The target is a STAS/SEC14 domain-containing protein from Pseudarthrobacter.

Target sequence: MELNGQESNVVTIDLSRHGYLHVRWTPGAVVTATEATAMKSRAVEISSGRALPMLVEMSNLEWVGRRAREIFAAPWPLARMALVGASPVDEVIAIFYASQHDHSCPTRFFTSVDEAVTWLTE

Starting binder sequence: MEEEEFEEELDEDIEALMRFLQKILSNNYIYRDKNNGGNYKSKYSEEEIKELKKYLKILKRFKRRRR

The two are predicted to dock like this:
Amino acid sequence: MELNGQESNVVTIDLSRHGYLHVRWTPGAVVTATEATAMKSRAVEISSGRALPMLVEMSNLEWVGRRAREIFAAPWPLARMALVGASPVDEVIAIFYASQHDHSCPTRFFTSVDEAVTWLTE
Amino acid sequence: MEEEEFEEELDEDIEALMRFLQKILSNNYIYRDKNNGGNYKSKYSEEEIKELKKYLKILKRFKRRRR
């Protein structure tokens, strides 16, 4: 039953008790325009339109499509975005996609959730 | 026809990532943003290179499947 809740979505998003949005992509996910749009809509709904920091756990993504990157780069109410990954694949994806856009908020890659949260809550 | 056009755009995007990854593998380094000021260059270990090569193979297969 719980596997059918939000599992049909390739991403989950919650508001942490520390005031940042916490995004977790399904391992091996391919992030398309459809998923990016849905995630942005969920984020705005959860934050009630406030510009909150966001923590993104990449969770061994397959790749992020160009349309999805454009959707993330378009203006939306975010204060900062931290991308967290532990593998060299996650790092390459993050750096490639960060280099492709001029963004509406500061975006950085981390290998540690603790470091990312420290940066998001400065 | 329009669906094939979308598939071609996705294939081009994957190909761009593949080219970026191939450059990293050829140069054996990447520039990283630092948390305490300035950019720096670091090399991947042999194990990390193996992971990146495996990923390149996965991208090639995924592109050819188209769906």

All structures and binding outcomes described here are computed predictions, not measurements.

## Design 1

The binder mutations L17F and F20M are together expected to strengthen the complex with the target. Both lie in the binder's first helix. L17 touches only target F96, whereas F17 also reaches W63, V92 and I93. M20 keeps the contacts of F20 with target V92 and F96 and adds I95. Broader coverage of this hydrophobic surface plausibly outweighs the loss of contact between binder Y55 and target I93. This design becomes the baseline.

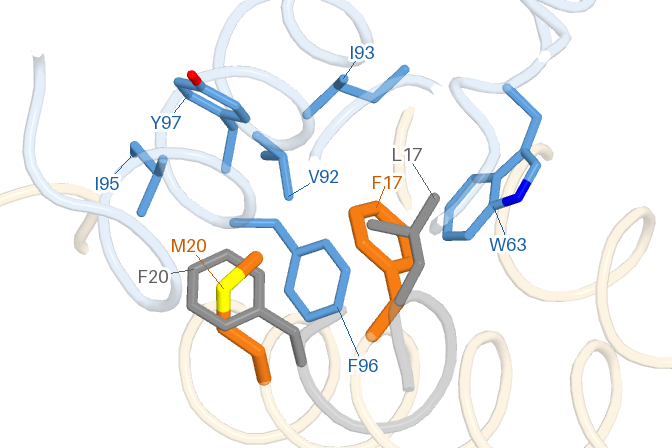
L17F and F20M beside target W63, V92, I93, I95 and F96, with old side chains gray, new ones orange and target residues blue. Only one of the repeated predictions is pictured each time, with dashes for its possible hydrogen bonds; the text counts only contacts that most of the models share.

## Design 2

The model suggests that A16K, N35K, Y44W and R67Q leave affinity for the target higher than before. In the binder's loop, Y44 rests against target P88, and the larger W44 extends across E91 and V92 as well. Binder position 16 still touches target F96, while positions 35 and 67 make no stable contact before or after. The wider aromatic face is the likeliest contributor, although it is not tested alone. All four mutations are carried forward.

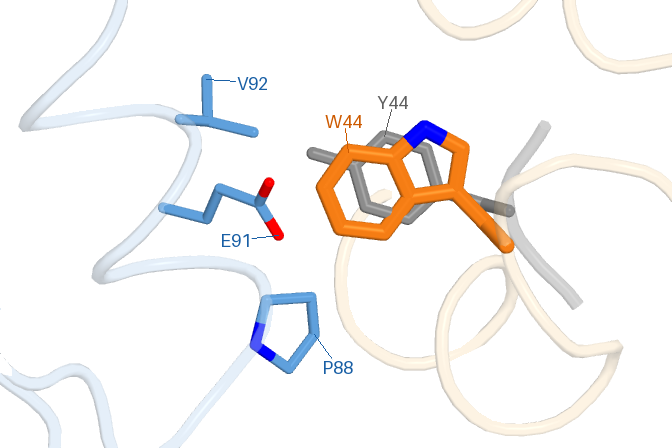
Y44W with target P88, E91 and V92.

## Design 3

Per the model, E2S, K16A, F17H and Y55H probably lower affinity for the target sharply. Of the four target residues that F17 contacts, H17 retains only W63, suggesting that a smaller, more polar ring suits this hydrophobic patch poorly. H55, in the second helix, keeps target V89 but loses the hydrogen bond to the E62 backbone. A16 still touches target F96, and S2 has no stable contact. The binder also shifts position, and the baseline is retained.

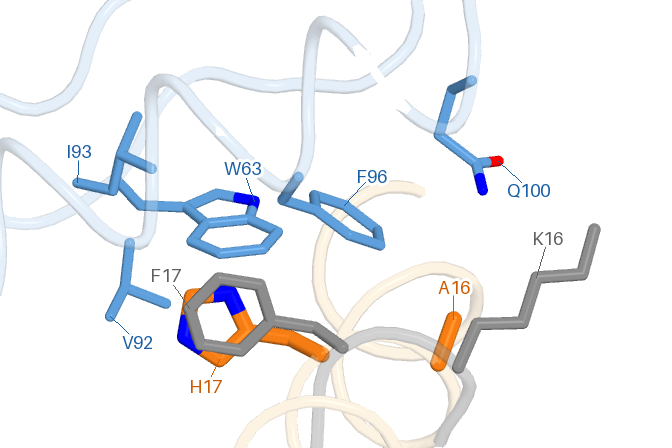
F17H and K16A near target W63, V92, I93 and F96.

## Design 4

K23L, R32P, G38I and Y55E are expected to strengthen the complex. G38 has no stable contact, but I38 lies against target A98, T107 and R108, giving the binder's loop a nonpolar foothold between a helix and a strand. E55 stays beside target V89 and gives up E62, while L23 and P32 make no lasting contact. The binder repositions, bringing its Y31 to target I95 and its K41 to target E91. The gain cannot be assigned to one mutation, and all four enter the baseline.

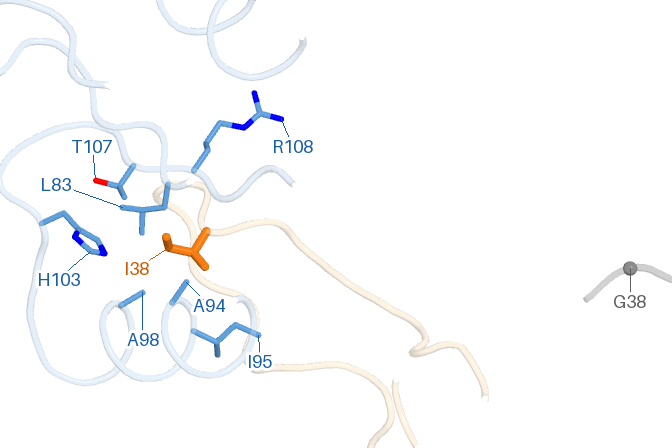
G38I near target A98, T107 and R108, with the earlier binder overlaid on the new pose.

## Design 5

The model suggests that F6L and E9K leave affinity much lower than before. In the first helix, F6 touches target V30, and E9 lies against target R66 and forms a salt bridge with target R67. Neither replacement holds a stable contact. Leucine may lack the necessary reach, and lysine probably suffers from placing a positive charge beside two arginines. Both mutations are discarded.

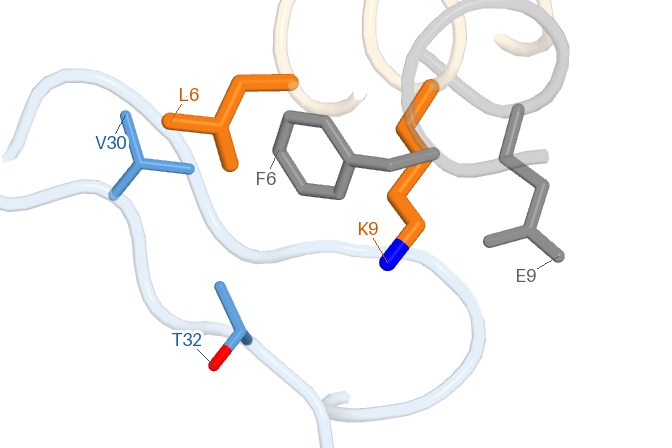
E9K and F6L with target V30 and T32, with the earlier binder overlaid on the new pose.

## Design 6

Per the model, F6K, F17H, K41R and E51A probably reduce affinity greatly. No reliable binding arrangement emerges, so the new contacts are unknown. In the baseline, these binder positions engage target V30, the patch around F96, E91 and P88, respectively. Replacing two contacting phenylalanines with polar residues is a plausible cause, and F17H also appears in design 3. The baseline stands.

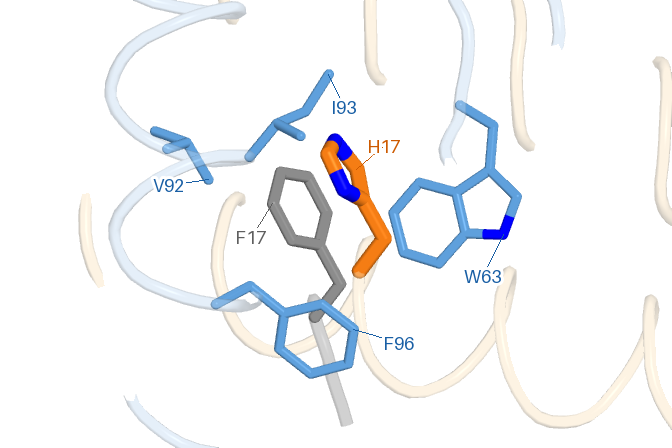
F17H with target W63, V92, I93 and F96.

## Design 7

D13V, G37T, N39D and K41D are expected to weaken the complex severely, and the binder cannot be placed with confidence. Valine cannot replace the salt bridges from binder D13 to target R66 and R69, and K41D puts an acid where lysine pairs with target E91. In the baseline, binder G37 only grazes target T107 and R108, and N39 hydrogen-bonds to the target F109 backbone. Lost charge complementarity is a likely explanation. None of the mutations is kept.

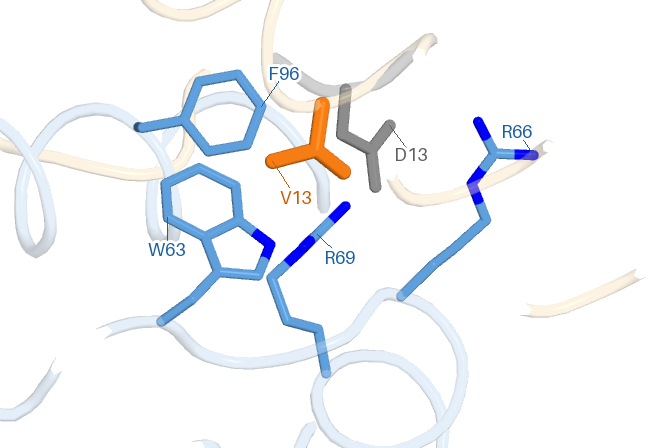
D13V near target R66, R69 and F96, with the variant overlaid on the earlier pose.

## Design 8

The model suggests that L52V alone leaves affinity far lower than before. From the second helix, L52 sits against target P88, V89 and V92, whereas V52 makes no stable contact. Binder K41 also loses its packing against target E91, and a new salt bridge from binder K35 to target D102 does not compensate. Valine is hydrophobic but shorter, which implies that reach and shape matter here. L52 is retained.

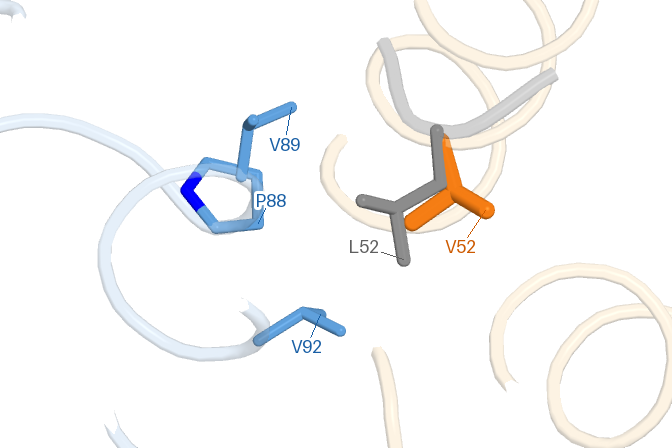
L52V with target P88, V89 and V92.

## Design 9

Per the model, Y31V, K34Y, K41R and L52Q probably cause a large drop in affinity, with no dependable pose to inspect. The mutations alter baseline contacts with target I95, the A98 backbone, E91 and the P88/V89/V92 patch, respectively. A polar amide at binder position 52 probably suits that nonpolar patch poorly, although the three loop mutations may also contribute. The baseline is unchanged.

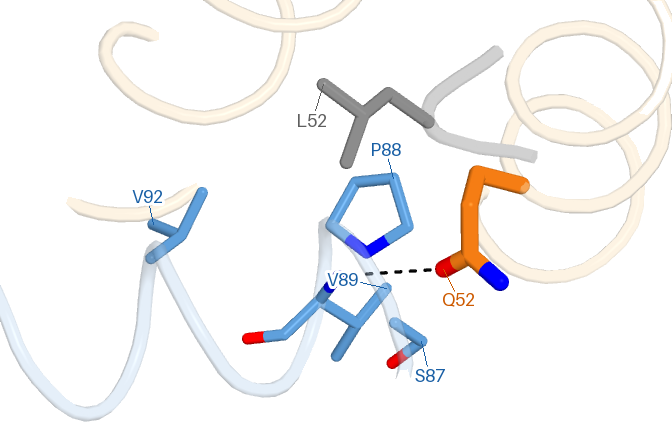
L52Q with target P88, V89 and V92.

## Design 10

E12Y, Y31L, G37Q and E48V are expected to weaken the complex considerably. E12Y removes the acid that pairs with target R66, Y31L shrinks the side chain touching target I95, and G37Q adds bulk near target T107 and R108. E48V should relieve repulsion from target E91, beside the contact with P88, but any such benefit is insufficient. The binding arrangement is too uncertain to identify the cause, and the set is dropped.

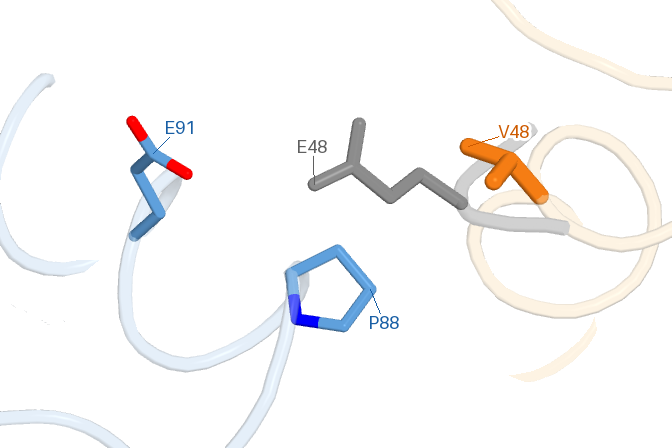
E48V with target P88 and E91, with the variant overlaid on the earlier pose.

## Design 11

The model suggests that F6L and L52S leave affinity much lower than before. L6 again misses target V30, and the small, polar S52 keeps P88 but loses V89 and V92. As the binder shifts, its E9 gains hydrogen bonds to target W63 and the R66 backbone, while its L10 leaves W63 and its E12 loses the salt bridge to R66. The new hydrogen bonds apparently cannot offset these losses. Neither mutation is adopted.

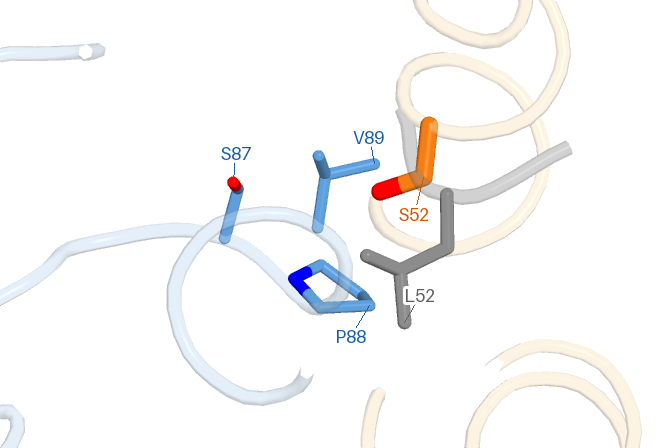
L52S near target P88 and V89, with the earlier binder overlaid on the new pose.

## Design 12

Per the model, E51D and L52N probably lower affinity steeply, and no trustworthy pose results. Both original residues contact target P88, and L52 also covers V89 and V92. Aspartate shortens the reach of position 51, while asparagine makes position 52 polar at roughly the size of leucine. The latter may be the greater liability on a nonpolar surface. The baseline stays in place.

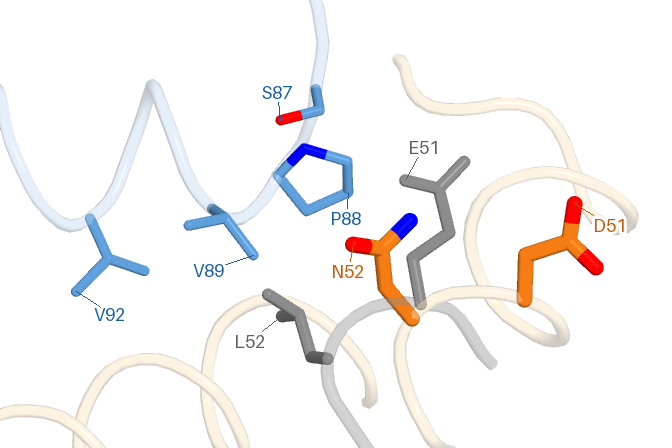
L52N and E51D with target P88, V89 and V92.

## Design 13

I58Q is expected to strengthen the complex. This position in the second helix has no stable target contact as either isoleucine or glutamine. Elsewhere, binder F6 gains a contact with target L3, and binder I38 loses one with target A98. These small differences do not explain the result, which may be indirect. The mutation joins the baseline.

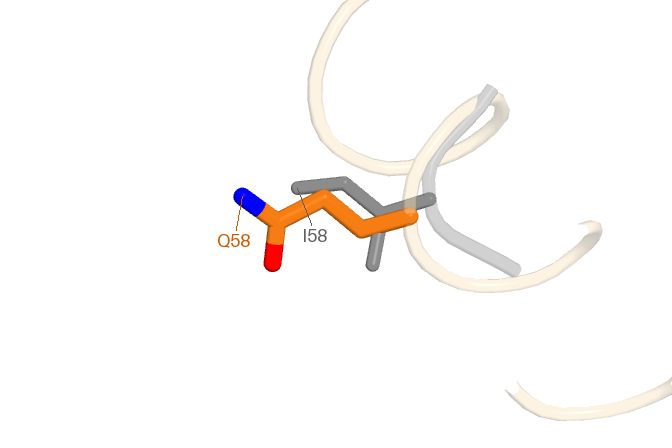
I58Q, with no target residue close enough to be drawn.

## Design 14

The model suggests that I14P, K41H, W44I and L52Y leave affinity far lower than before, with the binder's placement unresolved. Proline may disrupt the first helix where I14 meets target W63, and histidine is a poor substitute for lysine opposite target E91. I44 offers less surface than W44, which spans target P88, E91, V92 and I95, while Y52 may be too bulky for the leucine site. These effects cannot be separated, and none of the mutations is kept.

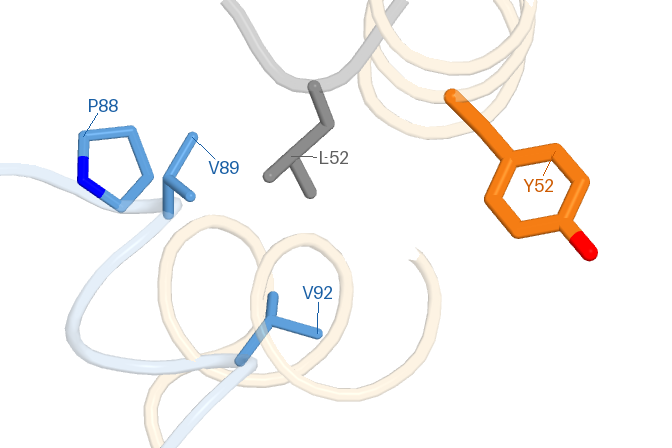
L52Y with target P88, V89 and V92, with the variant overlaid on the earlier pose.

## Design 15

Per the model, E9Q and E55R probably reduce affinity greatly. Q9 still touches target R66 but loses the salt bridge to target R67. R55 keeps target V89 and adds contact with E62, including a backbone hydrogen bond. The binder shifts, and its W44 loses target I95. Removing two acids may be costly, either at the interface or within a binder whose second helix is already rich in basic residues. The baseline is retained.

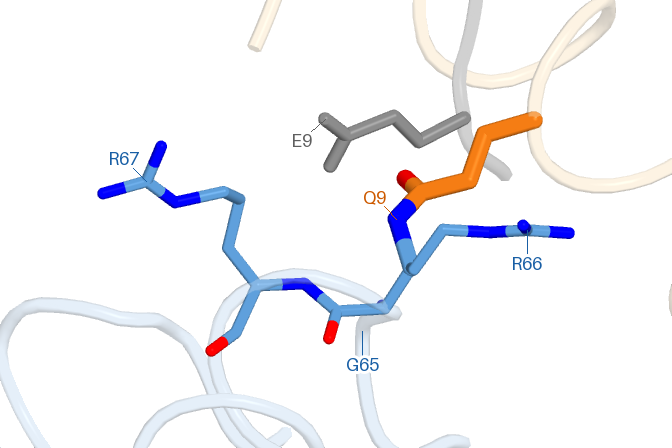
E9Q with target G65, R66 and R67.

## Design 16

I14L, L21I, N39P and R65A are expected to strengthen the complex. L14 and I21 preserve contacts with target W63 and V92, respectively, and A65 has no stable contact. N39 only brushes target R108, whereas P39 settles against it, perhaps also stiffening the loop. Binder K34 gains contacts with target S99 and H101, although binder I24 loses V92 and L52 loses V89. A better-seated loop may account for the gain. All four mutations are carried forward.

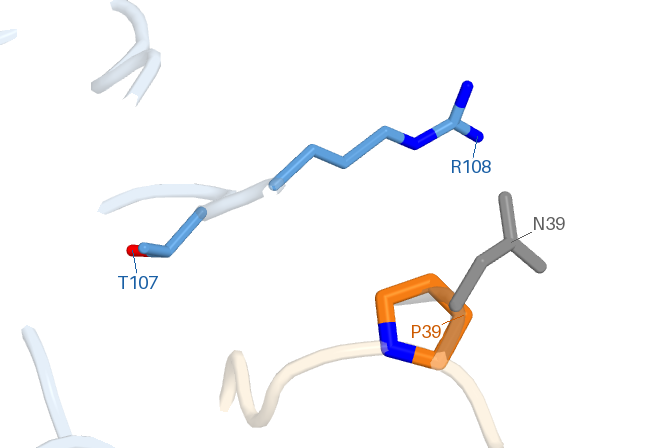
N39P with target T107 and R108.

## Design 17

The model suggests that E55Y and K63V leave affinity much lower than before. Y55 keeps target V89 and restores the starting design's hydrogen bond to the E62 backbone. Binder position 63 has no stable contact in either form. The first helix gains some contacts, but binder K34 loses target S99 and H101, so the cost may arise in the loop. Both mutations are discarded.

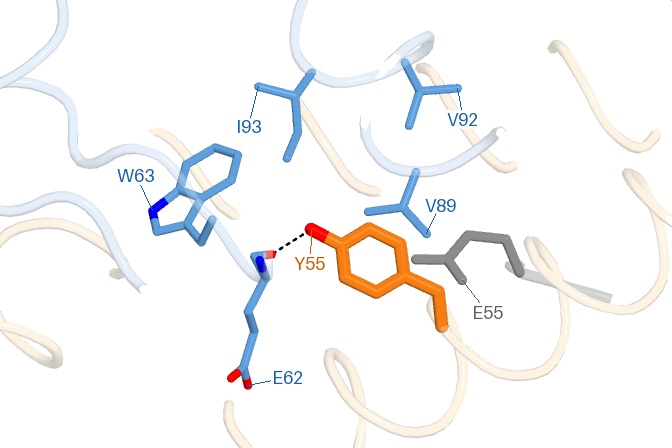
E55Y near target E62, W63 and V89.

## Design 18

Per the model, E9D, L10Y, D13W and L52R probably lower affinity drastically, and the pose cannot be assigned reliably. D9 shortens the side chain beside target R66, Y10 enlarges the one against target W63, and W13 cannot form the salt bridges to target R66 and R69. R52 brings a charge to the site facing target P88 and V92. The last two look least compatible chemically. The baseline stands.

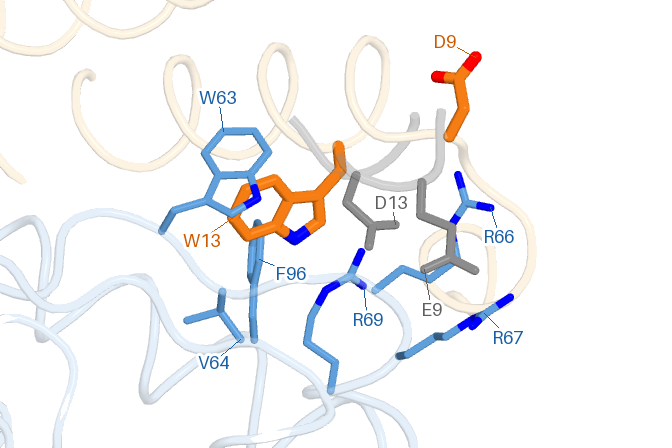
D13W and E9D near target W63, R66, R67 and R69.

## Design 19

E55Y alone is expected to weaken the complex substantially. Y55 retains target V89 and adds packing and a backbone hydrogen bond with E62. The binder's loop gains contacts with target I95 and F109, while binder F6 loses V30 and K34 loses S99. The contacts do not clearly explain so large a drop, but the mutation is evidently unfavorable in the prediction even without K63V. E55 is retained.

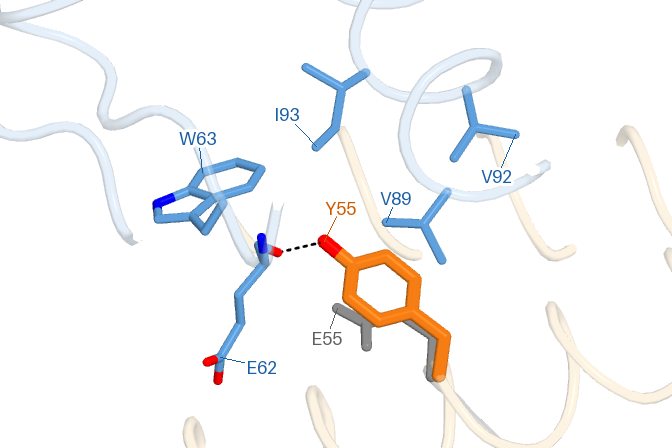
E55Y near target E62, W63 and V89, with the earlier binder overlaid on the new pose.

## Final design and target preferences

Design 16 is the best overall and combines the mutations of designs 1, 2, 4, 13 and 16. It is predicted to bind far better than the starting binder, with a confidently modelled interface.

Final binder sequence: MEEEEFEEELDEDLEKFMRMIQLILSNNYIYPDKKNGIPYKSKWSEEEIKELKKELKQLKRFKRARQ

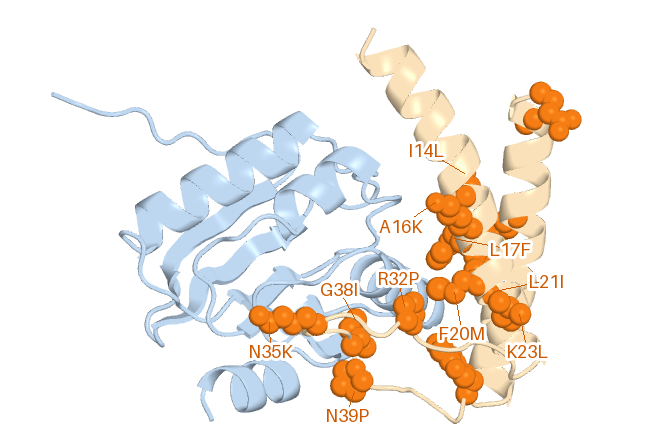
The final complex, with the target pale blue, the binder pale orange and side chains that differ from the start as orange spheres.

The predictions favor broad nonpolar coverage of target W63 and the helix running from P88 to F96. Binder F17 and M20 cover the patch around V92 and F96, L10 and L14 meet W63, and the large ring of W44 spans P88 to I95. Leucine is preferred at binder position 52. Valine alone is very costly there, and every design with a polar, charged or aromatic replacement also fares far worse.

Around this core, the predictions favor acids at binder positions 9, 12 and 13 near the target's R66, R67 and R69, and lysine at position 41 opposite target E91. Binder F6 supplies an aromatic contact with target V30, and the nonpolar I38 and P39 seat the loop against target A98, T107 and R108. These preferences are inferred from mutations made in groups, whereas those for Q58 over isoleucine and E55 over tyrosine are isolated but unexplained by contacts.

The changes to avoid, on these predictions, are shortening or adding polarity to the central hydrophobic side chains, removing the acids that face the target's arginines, and reversing paired charges. An extra contact is not sufficient reason to keep a mutation, since designs that add a hydrogen bond at position 55 are still predicted to bind much more weakly.